The target is a bacterial DOPA 4,5-dioxygenase: MNNQKTPVNIHDYYHAHVYFDQETLEFAKDLCIKAGDLFSLKVGRVHQKPIGPHPKWSCQITFSSNNFDQLIPWLEDNRQGLSVLVHGLTGDNLQDHTEYAYWLGSDVELSLAMFQP

The starting design is a minibinder of 83 residues: MKNLKKDFIKLRELLKKKKFSKKTMKAMEALIDITEILMFKALKEKSKEIAKKAIEYSNYFQYYAEQDNELFNQMDKIQKHLN

A model of the two together, with the target as the first chain:
Amino acid sequence: MNNQKTPVNIHDYYHAHVYFDQETLEFAKDLCIKAGDLFSLKVGRVHQKPIGPHPKWSCQITFSSNNFDQLIPWLEDNRQGLSVLVHGLTGDNLQDHTEYAYWLGSDVELSLAMFQP
Amino acid sequence: MKNLKKDFIKLRELLKKKKFSKKTMKAMEALIDITEILMFKALKEKSKEIAKKAIEYSNYFQYYAEQDNELFNQMDKIQKHLN
């Protein structure tokens, strides 16, 4: 059982990370492309390996408070069970991935060692 | 091995030309140093465990390099030496 927080719109800038695996790769790629097209957002690389704090395969969407109220419900309606991390971008990586981290679906245990002093 | 050393030299040259914050630059430089030590050790000892650790640190570097194709791709090239 995971302690998860639903996203709240209290930051200016955000990343969303859509997690997936080999079987859901094409779905996750299309989901992120569609989000980027619908809301005019920057979509990152489709990672087929762990990257930084992300222990699963993932793809990043960059967005702002202005997009939040449209993107987040859309992701919830369209993610079809995939986990999505939503976190603030404040300049403090550890805080952004702990206190300011929010989840759509099941949370994923992040690899935070790189952010520890 | 000779090509691996050249690839790390190239990575450091590319990083030197970039405009990251002071804190991020220090982290990326440390990650290159750690990755290099671990990769040469993994290859010398033929250790899958050390190789896995080298990949882990190289993936931390790529986190910082997400939006820089030159740096990201150069580290991908470095990682392939372990295949």

The site lies mostly on target loops. It offers polar side chains at K42, R45, H47 and K49, and a largely nonpolar surface formed by P50, I51, G52 and P53 together with the helical residues M114 and F115. The binder faces it with helices 3 and 4. Every structure and outcome here is a computed prediction, and none has been measured.

Q: Does N to M at binder position 69 make the association less stable?

A: Yes, it is predicted to be less stable. N69, on helix 4, hydrogen bonds to target R45, a job methionine is poorly suited to. The variant cannot be placed reliably, so that explanation is an inference. The starting sequence remains the working design.

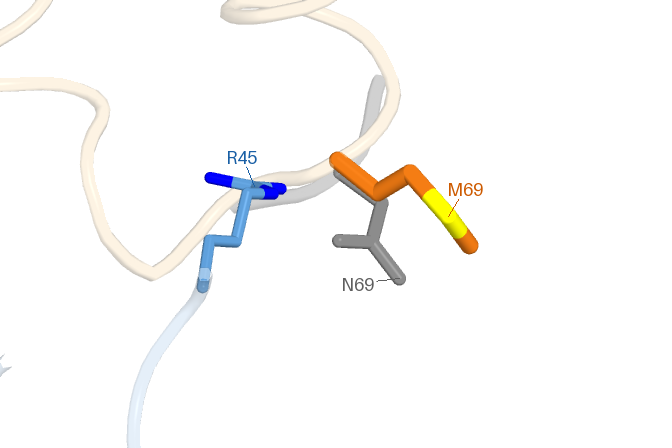
N to M at position 69, with the old side chain gray, the new one orange and target R45 blue. Each close-up shows one of several predicted models, with close polar atoms joined by dashes; the text goes by what most predictions agree on, which may be fewer bonds.

Q: After Q to R at position 62, does binding go down?

A: Yes, predicted binding goes down. Q62, on helix 3, hydrogen bonds to target K49. Arginine may be repelled by that lysine, though there is no dependable structure to check. Q62 stays.

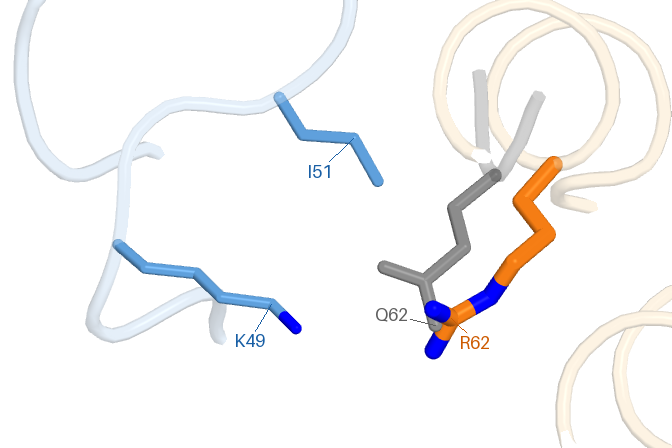
Q to R at position 62, with target K49 and I51.

Q: Is binding worse or better with N to L at position 59?

A: Worse, by prediction, so we keep N59. This helix 3 residue rests against target K49 and P50 and hydrogen bonds to the P50 backbone. Leucine's side chain cannot make that bond, a plausible cost, although its placement is uncertain.

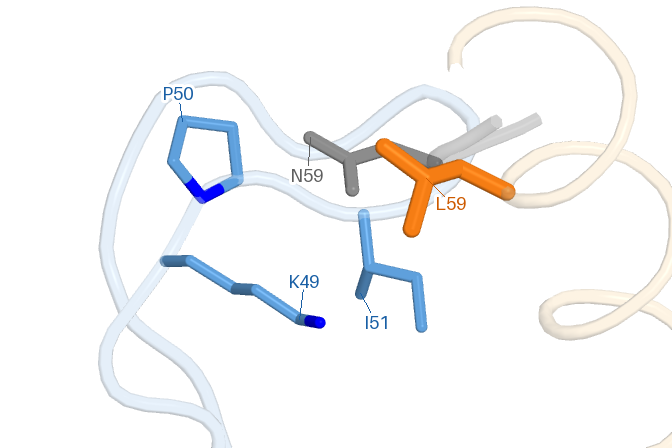
N to L at position 59, with target K49, P50 and I51.

Q: Do E to I at position 66 and F to I at position 72 make the binder stickier?

A: No, it is modelled as far less sticky, with no trustworthy bound arrangement. E66, on helix 3, hydrogen bonds to target R45 and H47, while F72, on helix 4, lies against both and I51. Isoleucine offers neither a carboxylate nor a broad ring. Either loss could matter, and we discard the pair.

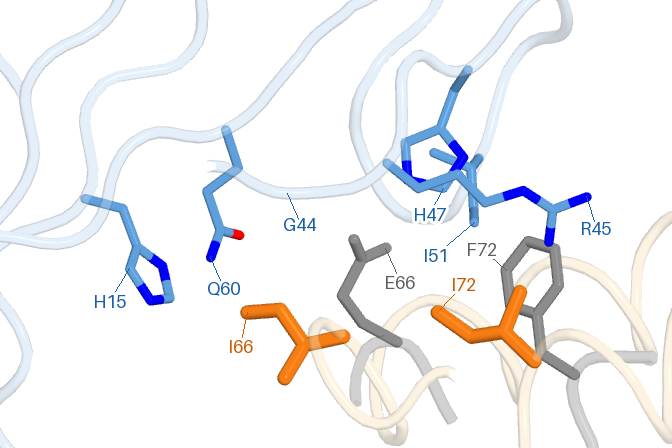
E to I at position 66 and F to I at position 72, with target R45, H47 and I51.

Q: Does Y to E at position 60 destabilize the association?

A: No, computed stability is about the same. Y60, on helix 3, touches target G52 and M114. Glutamate keeps only M114, and binder E66 stops packing against target R45. Tyrosine seems to add little here, but the working design is unchanged.

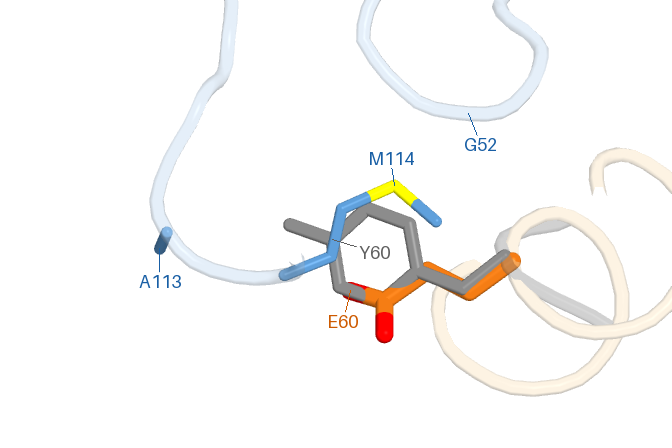
Y to E at position 60, with target G52, A113 and M114.

Q: Does binding fall after E to K at position 66?

A: Yes, it is expected to fall, and lysine is dropped. A positive charge replaces a negative one beside target R45 and H47. Repulsion from R45 is a reasonable guess, since no reliable complex emerges to inspect.

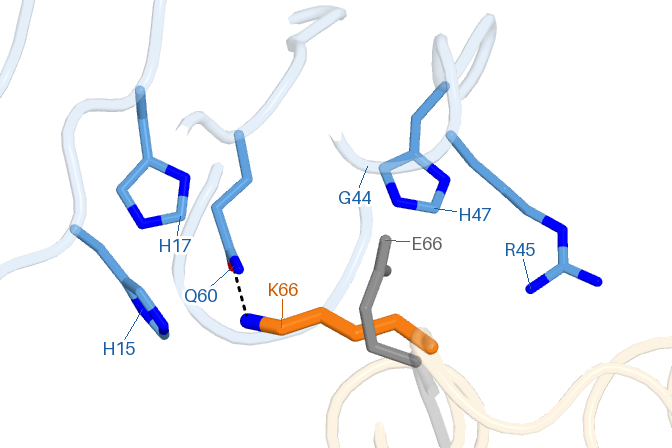
E to K at position 66, with target R45 and H47.

Q: Is binding worse or better with E to D at position 66?

A: Better, in the prediction. Aspartate keeps the hydrogen bond from the binder backbone to target R45, and the one to H47. It trades packing on R45 and a bond to that residue's backbone for a salt bridge with it. The shorter side chain probably positions the charge better. D66 joins the working design.

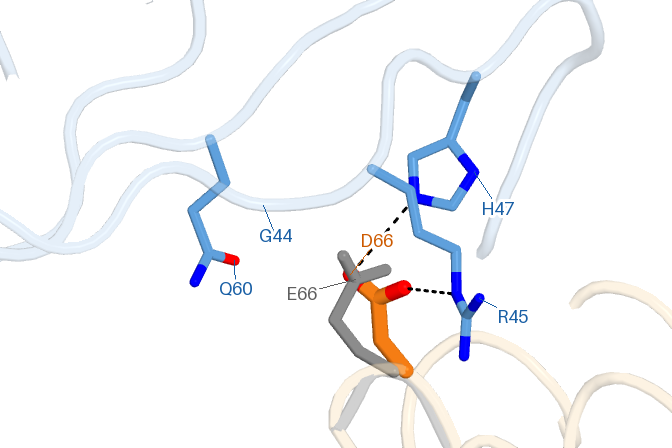
E to D at position 66, with target R45 and H47.

Q: Do Y to W at position 60 and Q to L at position 62 make the binder stickier?

A: Yes, it is predicted to be far stickier, and both carry forward. W60 keeps target G52 and M114 and also reaches P53 and F115. L62 exchanges the hydrogen bond to target K49 for packing against I51, which binder F72 stops touching. Broader nonpolar coverage is the likely gain, though this round cannot divide the credit.

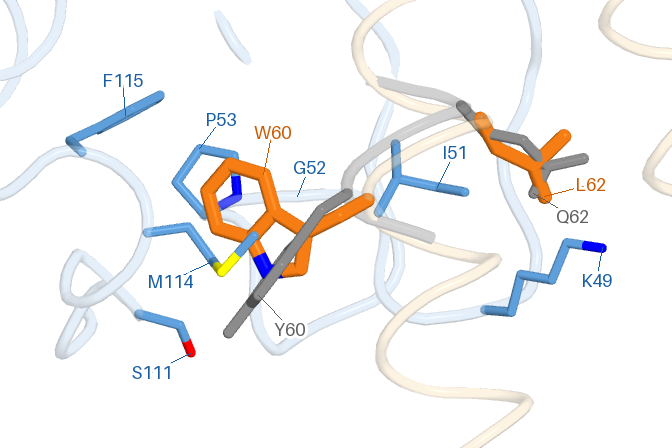
Y to W at position 60 and Q to L at position 62, with target K49, I51, P53, M114 and F115.

Q: Does Y to W at position 63 make the association less stable?

A: No, the modelled association becomes more stable, and W63 enters the working design. At this helix 3 position, both rings lie against target I51, G52, P53 and F115. The unchanged partners do not explain the gain, but perhaps the larger ring covers them more fully.

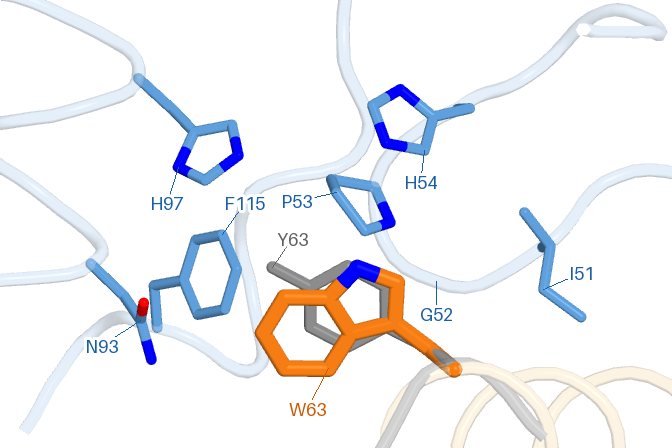
Y to W at position 63, with target I51, G52, P53 and F115.

Q: After W to R at position 60 and F to Y at position 72, does binding go down?

A: Yes, computed binding goes down, and neither is kept. R60 holds target M114 but loses G52, P53 and F115. Y72 adds a hydrogen bond to target H47 but lacks the I51 contact that F72 has by now regained. Lost packing at either position may outweigh the new bond.

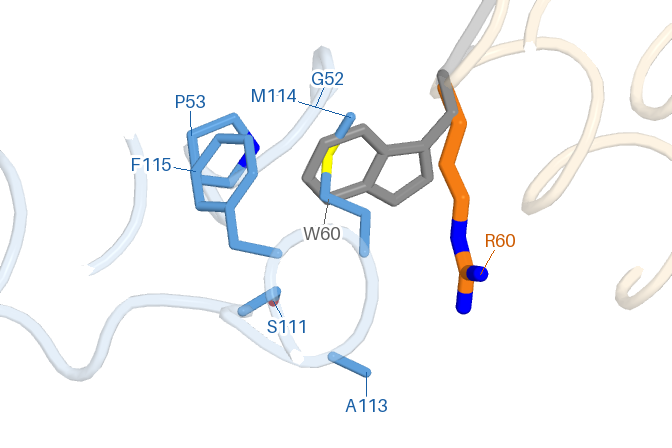
W to R at position 60, with target G52, P53, M114 and F115.

Q: Is binding worse or better with D to E at position 66?

A: Worse, as predicted here, so D66 stays. The salt bridge to target R45 disappears, and binder W60 loses target G52, P53 and F115 while gaining A113. Since the charge is the same, side chain length again appears to matter.

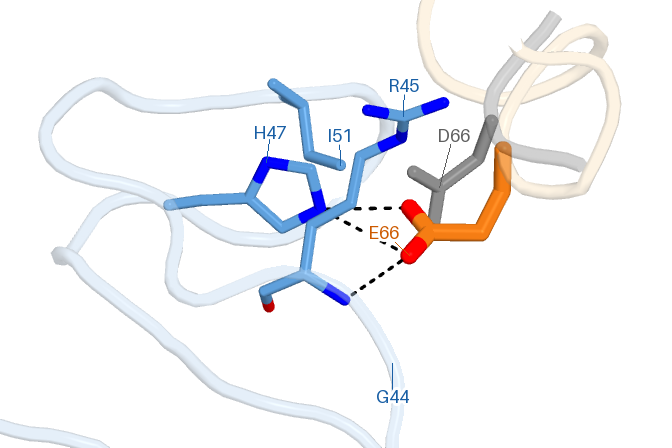
D to E at position 66, with target R45, H47 and I51.

Q: Do N to G at position 59 and D to V at position 76 make the binder stickier?

A: No, it is expected to be far less sticky. Glycine retains a backbone hydrogen bond with target G52 but loses hold of P50. On helix 4, valine only grazes target K49, where D76 forms a salt bridge. Binder D66 also loses its bond to target H47. Any of these losses could contribute, and we keep neither substitution.

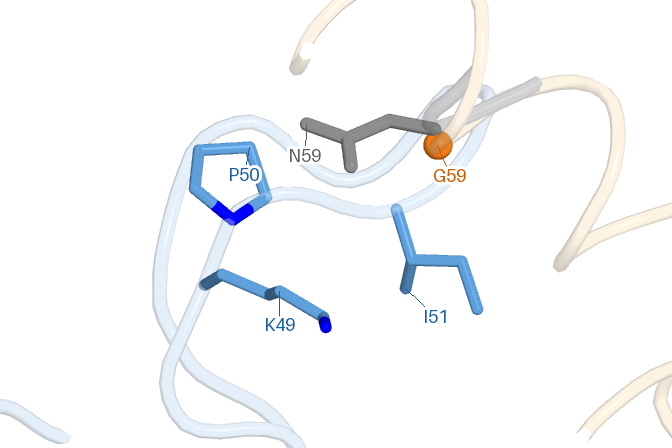
N to G at position 59, with target K49, P50 and I51.

Q: Does W to H at position 60 destabilize the association?

A: Yes, predicted stability falls sharply. Histidine touches target M114 but not G52, P53 or F115. Its smaller, more polar ring seems a poor match for this nonpolar patch, and W60 stays.

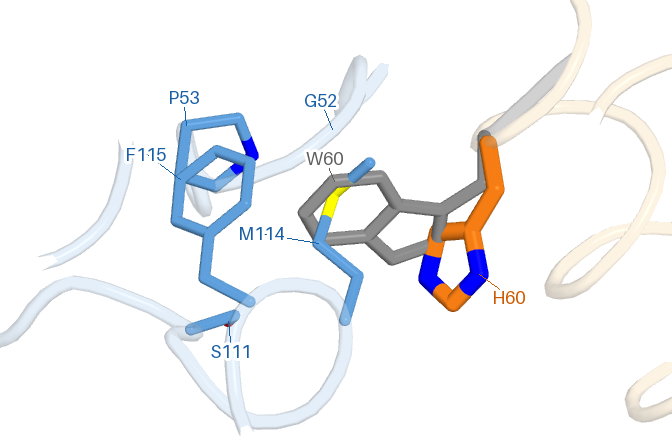
W to H at position 60, with target G52, P53, M114 and F115.

Q: Does binding drop after W to L at position 63 and Q to W at position 79?

A: Yes, modelled binding drops a long way, and both are set aside. L63 meets the same target residues as W63, though with a smaller surface. On helix 4, W79 scarcely reaches target K49, to which Q79 hydrogen bonds. The missing ring, the missing bond or both may be responsible.

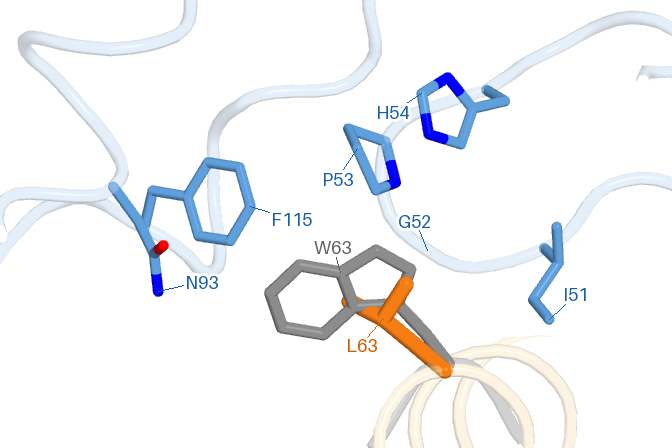
W to L at position 63, with target I51, G52, P53 and F115.

Q: Is binding worse or better with W to Y at position 60 and L to Q at position 62?

A: Worse, by computation. Q62 recovers its hydrogen bond to target K49, but Y60 touches only M114. Binder N59 gains contact with target K49 while losing its P50 packing and G52 bond. The polar gains apparently fail to compensate, and the working design stands.

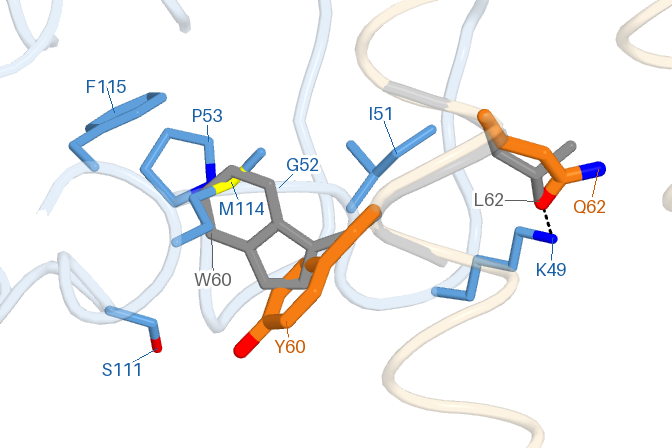
W to Y at position 60 and L to Q at position 62, with target K49, I51, G52 and M114.

Q: Does W to Y at position 60 alone make the binder stickier?

A: No, it is predicted to be less sticky. Tyrosine keeps target G52 and M114 but misses P53 and F115. With L62 held constant, this isolates a benefit from tryptophan, which we retain.

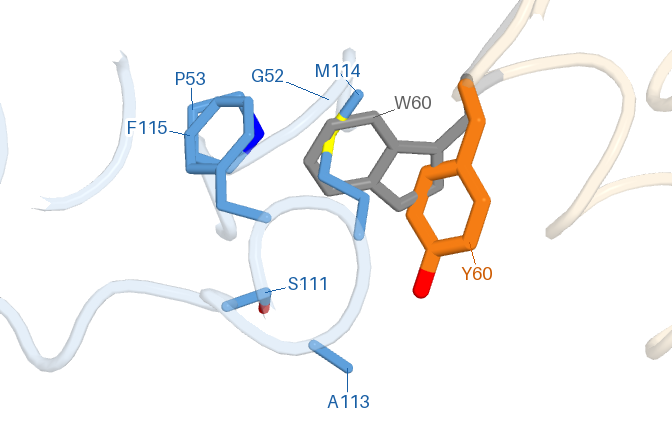
W to Y at position 60, with target G52, P53, M114 and F115.

Q: Does W to F at position 60 make the association less stable?

A: Yes, it is computed to be less stable, so W60 remains. Phenylalanine reaches target G52, P53, M114 and F115 just as tryptophan does, so the partners alone give no explanation. The larger indole may fit against them more closely.

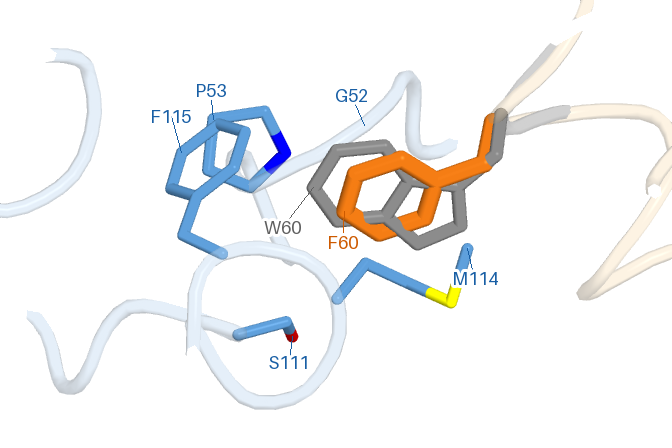
W to F at position 60, with target G52, P53, M114 and F115.

The best design overall carries W60, L62, W63 and D66, and is predicted to bind far better than the start, with a confidently modelled interface: MKNLKKDFIKLRELLKKKKFSKKTMKAMEALIDITEILMFKALKEKSKEIAKKAIEYSNWFLWYADQDNELFNQMDKIQKHLN

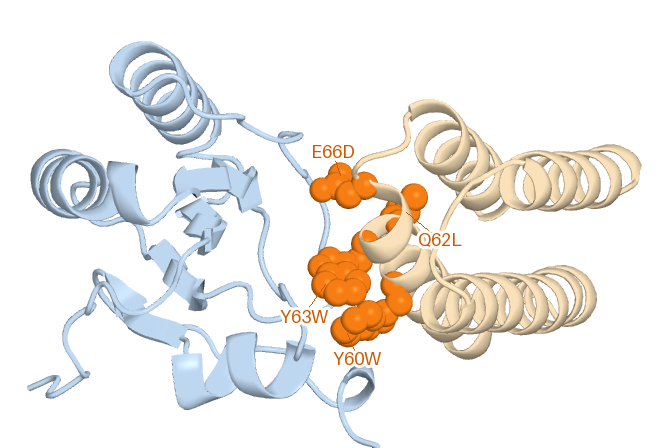
The final complex, with the target pale blue, the binder pale orange and side chains that differ from the start as orange spheres.

So what does this target want? The predictions favor tryptophan at binder positions 60 and 63, covering the target's I51 to P53 loop and nearby M114 and F115. Leucine at 62 sits against target K49 and I51, although its separate benefit is unproven. At 66 they favor aspartate, a short acid that pairs with target R45 and hydrogen bonds to H47.

Around that core, the favored design keeps N59 bonded to the target's P50 backbone and N69 bonded to R45. It also keeps F72 against target R45, H47 and I51, and D76 and Q79 at target K49, though these positions are changed only in pairs. The predictions argue against smaller rings at 60, a positive charge at 62 or 66, and nonpolar replacements for the asparagines at 59 and 69.